Designing an antibody Fv against the RNA-binding protein KhpA

The site on bacterial KhpA posed a mixed chemical problem: exposed hydrophobic side chains lay among acidic and basic ones, beside a glycine-rich loop with accessible backbone. A binder had to cover the greasy surface while accommodating charges of both signs.

The target sequence was: MKKLALLLVQTIVSHPEDVSVSEEISQDGLISLRLKVNPEDMGEVIGKSGKIIKAVRSLVKTSALKNGKHITLDLVDNNLT

The starting antibody was: VH: QVQLQESGPGLVQPSQSLSITCTVSGFSLTHYVLHWVRQSPGKGLEWLGVIYHRGSTDYNAAFISRLSISKDNSKSQVFFKMNSLQTNDTAIYFCVRADEHGLALEYWGQGTLVTVSA VL: DVLMTQTPLSLPVSLGDQASISCRSSQTVLFENYGNIFEWYLQKPGQSPKLLIYKASNRQSGVPDRFSGSGSGTDFTLKISRVEAADLGVYYCFQELHSPNTFGGGTKLEIK

Structures and outcomes were all computed, with each effect taken from a comparison of modelled interfaces and none measured. Numbering runs sequentially along each chain. Antibody residues are labelled VH or VL, and unlabelled residues belong to the target.

The first design put leucine in place of VH His53, which touched Ser14 and hydrogen-bonded to the Glu40 backbone, and arginine in place of VH Glu100, which grazed Pro39 and Glu40. The pair was predicted to boost binding and became the running best. The leucine lay against Ser14 and Glu40, while the arginine remained peripheral. Exchanging a negative charge for a positive one near Glu40 may have helped, though neither substitution was tested alone.

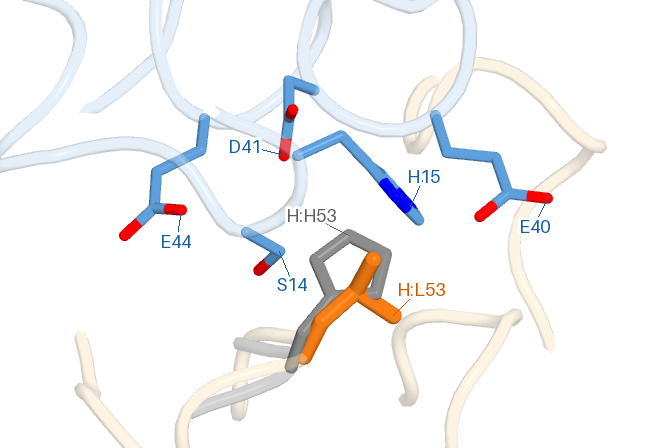
Leucine (orange, new) in place of VH His53 (gray, old), with target residues including Ser14 and Glu40 in blue. The close-ups each come from a single predicted structure, whose polar contacts are dashed; the text counts only contacts that most of the models share.

Next came isoleucine in place of VH Val33 and lysine in place of VL Leu30, neither of which had a steady target contact. Predicted binding was essentially unchanged, and the running best stayed. The new side chains made no lasting contact either, which probably explained the indifference.

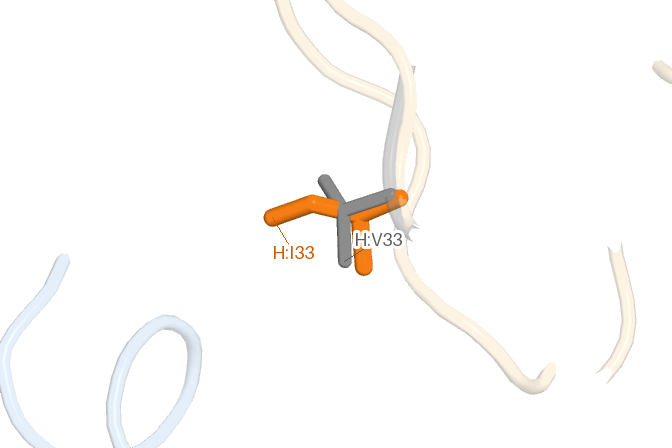
Isoleucine in place of VH Val33, with no target residue close enough to draw.

Another design had lysine in place of VH Arg54, isoleucine in place of VL Asn33 and threonine in place of VL Ser99. The arginine had touched Ile12 and Ser14 and bonded to the Ile12 backbone, the asparagine had no steady partner, and the serine's backbone bonded to Ser49. The set was predicted to diminish binding and was dropped. The lysine bonded to the Val13 backbone instead, the isoleucine brushed Leu75, and the threonine kept its bond. VL Leu97 lost its backbone bond to Ser49, a possible cost.

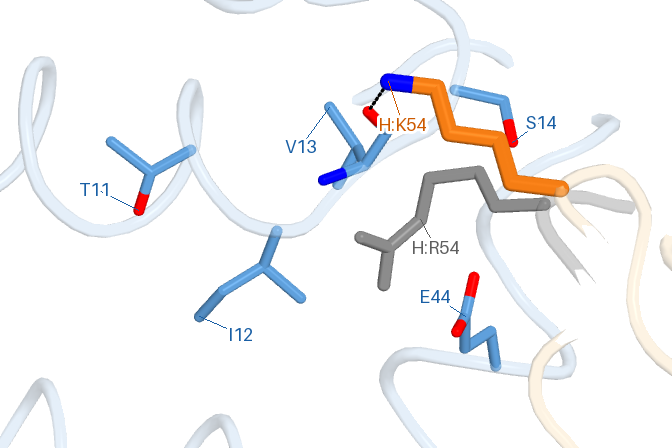
Lysine in place of VH Arg54, near Ile12, Val13 and Ser14.

Isoleucine in place of the noncontacting VH Val33 was then paired with valine in place of VL Phe31, whose ring rested on Ile46 and Ile53. This was predicted to diminish binding sharply and was discarded. No reliable complex emerged. Since the isoleucine had been tolerated earlier, suspicion fell on losing the ring in this setting.

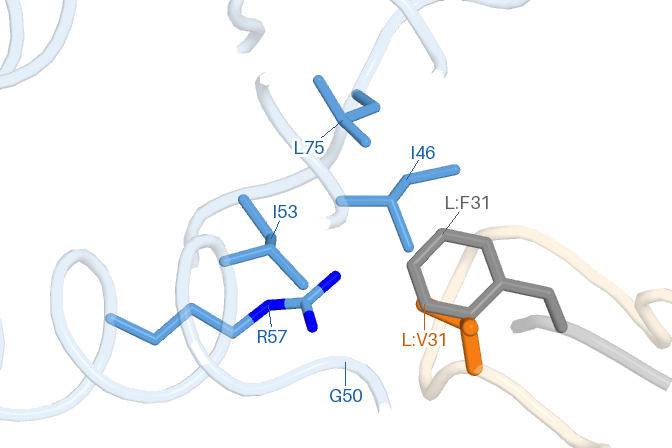
Valine in place of VL Phe31, near Ile46 and Ile53.

The following design carried arginine in place of VH Gly102, which skimmed Gly43, and aspartate in place of VL Glu32, which formed a salt bridge with Arg57 near the like-charged Asp74. The model predicted diminished binding, so neither was kept. The aspartate retained both the bridge and the unfavorable neighbor, while the arginine found no partner. VH His101 lost its backbone bond to Gly43, perhaps because replacing the flexible glycine reshaped CDR-H3.

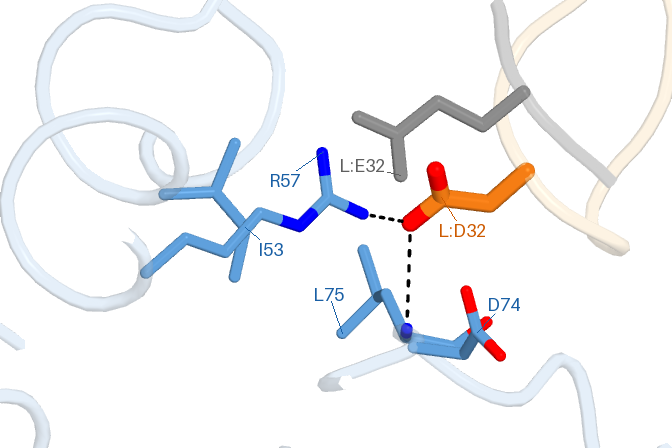
Aspartate in place of VL Glu32, near Arg57 and Asp74.

Glutamine went in place of both VH His31, which hydrogen-bonded to Glu40, and VH Arg100, which grazed Pro39 and Glu40. Glutamate went in place of VL Leu97, a backbone partner of Ser49. These substitutions were predicted to diminish binding greatly and were rejected. VH Gln31 touched Glu40 without bonding, VH Gln100 met Pro39, and the glutamate traded the Ser49 bond for a salt bridge with Lys54. That bridge apparently could not offset the lost hydrogen bonds and positive charge.

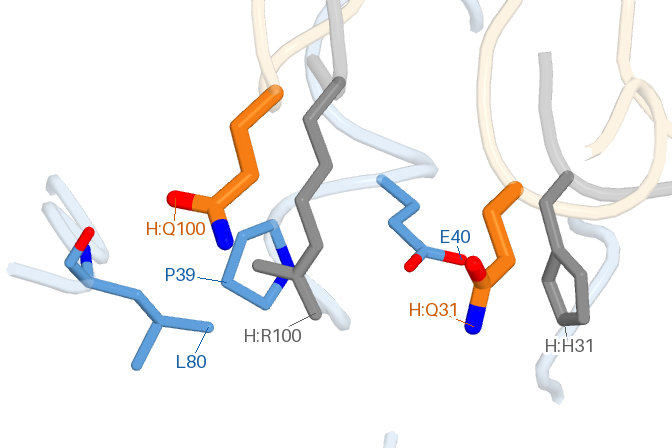
Glutamine in place of VH Arg100 and VH His31, near Pro39 and Glu40.

Then came asparagine in place of VH Ser56, which hydrogen-bonded to Glu44, and threonine in place of VH His101, which touched Pro39 and Asn79 and bonded to the Gly43 backbone. Histidine also went in place of the noncontacting VL Asn101. A predicted boost in binding made this the running best. The Glu44 and Gly43 bonds survived, the threonine shed the other contacts, and the new histidine stayed off the target. VL His98 replaced VL Ser99 in bonding to Ser49. The contacts did not clearly explain the gain.

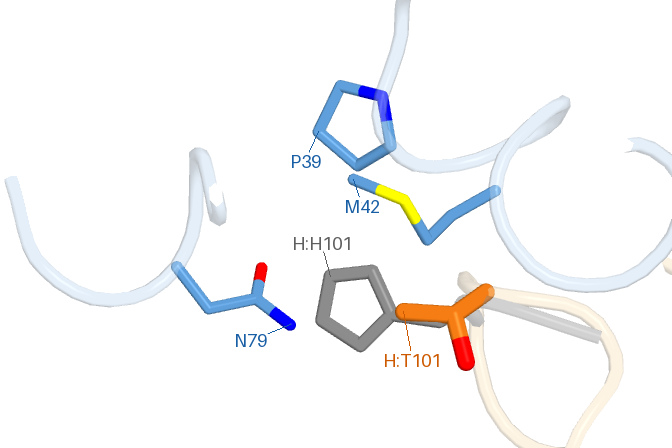
Threonine in place of VH His101, near Pro39, Met42 and Asn79.

The next design put histidine in place of VH Tyr52, which touched Glu44, and asparagine in place of VH Arg54, which engaged Ile12 and Ser14 and salt-bridged Glu44. It also put histidine in place of VL Tyr34, which covered Met42, Ile46 and Asp77. Together they were predicted to diminish binding severely and were set aside. VH His52 still touched Glu44, and the asparagine bonded to Ile12 and Ser14 but gave up the bridge. VL His34 reached Leu75 but left Met42, and VL Lys55 lost its bridge to Asp77. Losing these charge pairs plausibly hurt, despite a new one between VH Asp58 and Lys48.

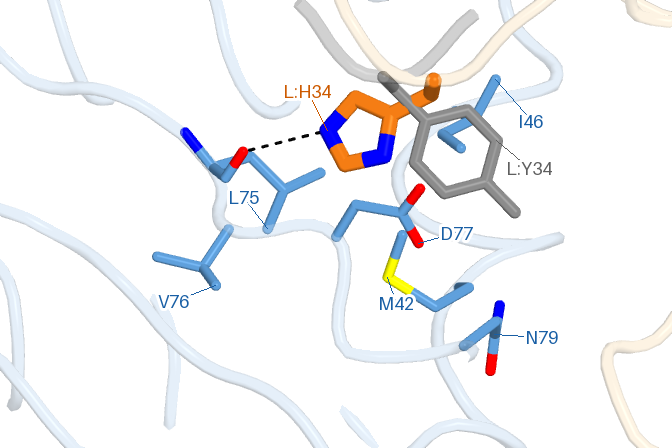
Histidine in place of VL Tyr34, near Met42, Ile46, Leu75 and Asp77.

Lysine in place of VH Tyr52, still against Glu44, was combined with threonine in place of both VL Phe31, which covered Ile46, Gly50 and Ile53, and VL Glu32, the partner of Arg57. Binding was predicted to diminish steeply, and the running best stood. The complex could not be modelled confidently. Removing two rings and a salt bridge at once may have left too little anchorage.

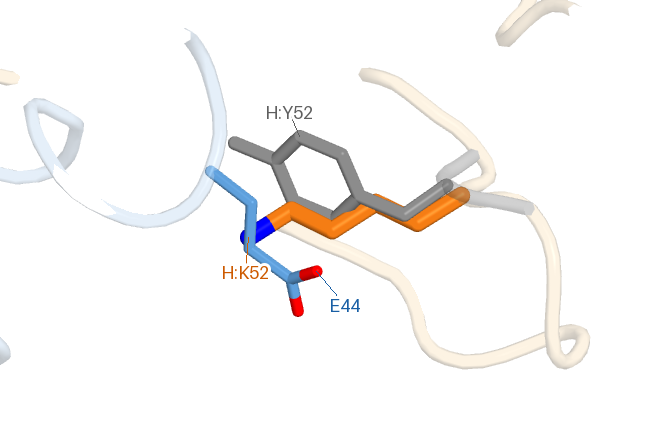
Lysine in place of VH Tyr52 near Glu44, with the variant laid onto the earlier design's pose.

A further design had glycine in place of VL Phe31 and tryptophan in place of VL Tyr34, the rings that together covered Met42, Ile46, Gly50, Ile53 and Asp77. It was predicted to diminish binding and went no further. The glycine made no steady contact, while the tryptophan touched Ile46 and bonded to the Leu75 backbone but left Met42 and Asp77. One larger ring seemingly could not replace the lost coverage.

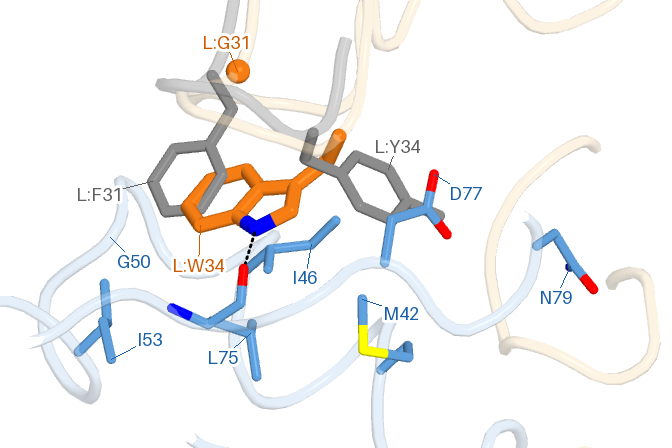
Tryptophan in place of VL Tyr34 and glycine in place of VL Phe31, near Met42, Ile46, Ile53 and Leu75.

Asparagine in place of VH Thr57, which brushed Lys48, came with serine in place of both VH Leu103, which touched Gly43, and VL Phe31, on Ile46, Gly50 and Ile53. The combination was predicted to diminish binding drastically and was abandoned. Its placement on the target was uncertain, possibly because small polar serines made poor substitutes for two hydrophobic contacts.

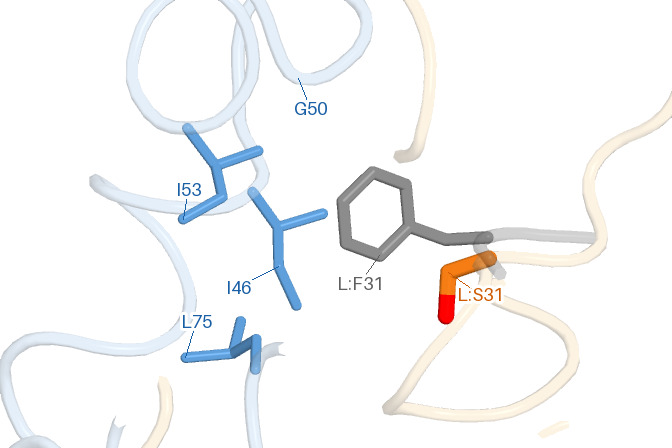
Serine in place of VL Phe31 near Ile46 and Ile53, with the variant laid onto the earlier design's pose.

Isoleucine in place of the noncontacting VH Val33 and valine in place of VL Phe31, over the same patch, now returned alongside proline in place of VL Ser99, which grazed Lys48 and Ser49. The trio was predicted to boost binding and became the running best. The isoleucine stayed off the target and the valine only brushed Ile46 and Ile53, but the proline settled against Lys48, which also gained a bridge to VH Asp58. The phenylalanine was therefore dispensable here. Proline may have steadied CDR-L3, although the background had also changed since the pair was first tried.

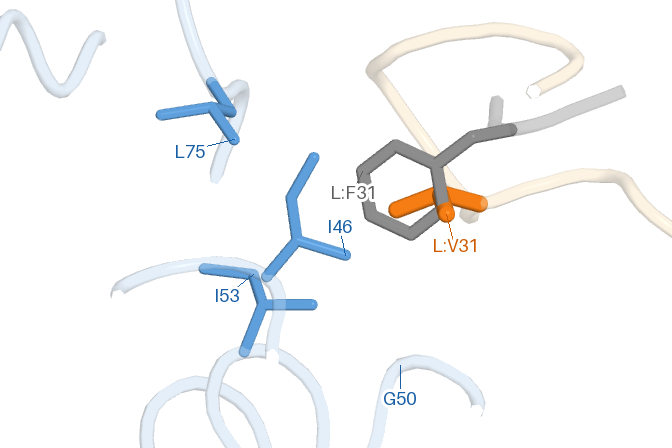
Valine in place of VL Phe31, near Ile46, Gly50, Ile53 and Leu75.

Methionine then went in place of VL Asn33, which by now hydrogen-bonded to Asp74 and the Leu75 backbone, and serine in place of VL Tyr54, a framework residue grazing Asn79. With binding predicted to receive a boost, both joined the running best. The methionine kept the backbone bond and lay against Ile53, Lys54, Arg57 and Leu73, while the serine had no steady contact. VL Glu32 regained its bridge to Arg57. A long, flexible, nonpolar side chain probably suited this spot between helix and strand.

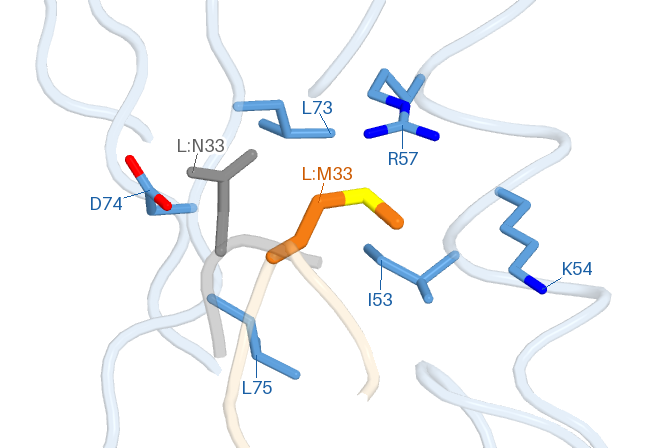
Methionine in place of VL Asn33, near Ile53, Lys54, Arg57 and Leu73.

Another design restored glutamate in place of VH Arg100, which now touched Pro39 and salt-bridged Glu40, and asparagine in place of VL Met33, nestled between helix and strand. The reversal was predicted to diminish binding heavily and was not retained. No dependable binding arrangement was found. Charge repulsion and lost hydrophobic contact were both plausible causes, but could not be separated.

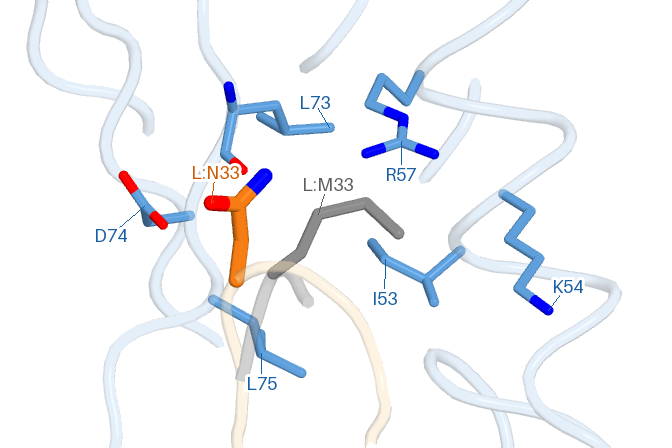
Asparagine in place of VL Met33 near Ile53 and Leu73, with the variant laid onto the earlier design's pose.

Lysine in place of VH Thr101, then touching Pro39 and Met42, was tried with tyrosine in place of VL Leu97, which touched Ser49 and bonded to its backbone. This design was predicted to diminish binding substantially, leaving the running best intact. Yet both kept those contacts, the lysine added bonds to Gly43 and Asp77, and the tyrosine added one to Ser49. VL His98 no longer rested against Ser49, but the contacts did not account for so large a drop.

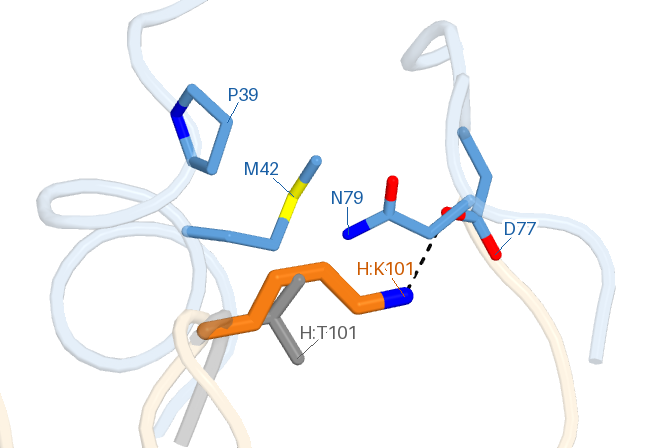
Lysine in place of VH Thr101, near Pro39, Met42 and Asp77.

The overall best was the design that introduced VL Met33 and VL Ser54. It had a confidently modelled interface and was predicted to bind far better than the start.

Its sequence was: VH: QVQLQESGPGLVQPSQSLSITCTVSGFSLTHYILHWVRQSPGKGLEWLGVIYLRGNTDYNAAFISRLSISKDNSKSQVFFKMNSLQTNDTAIYFCVRADRTGLALEYWGQGTLVTVSA VL: DVLMTQTPLSLPVSLGDQASISCRSSQTVLVEMYGNIFEWYLQKPGQSPKLLISKASNRQSGVPDRFSGSGSGTDFTLKISRVEAADLGVYYCFQELHPPHTFGGGTKLEIK

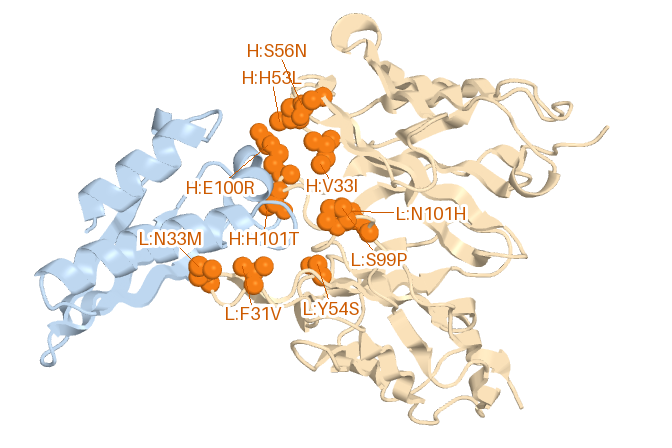
The whole final complex, with the target pale blue, the binder pale orange and side chains that differ from the start as orange spheres.

Overall, the predictions favored hydrophobic cover ringed by complementary charges. VL Met33 lay against Ile53 and Leu73, VL Tyr34 covered Met42, Ile46 and Leu75, and VH Leu103 added contact with Ile46. Glu40 suited a cation and a hydrogen-bonding partner, VH Arg100 and VH His31, with VH Leu53 alongside. VL Lys55 paired with Asp77, while the acidic VL Glu32 and VH Asp58 met Arg57 and Lys48. Compact residues were favored at VH 101 and VL 99, as were backbone bonds from VL 33 to Leu75 and from VL 97 to Ser49.

The predictions argued against an acid near Glu40, bulk at VH 102, replacing VL Leu97, and glycine or small polar residues at VL 31, where valine served only in a suitable context. Because substitutions came in groups, these preferences remained inferences, and extra salt bridges alone did not guarantee better predicted binding.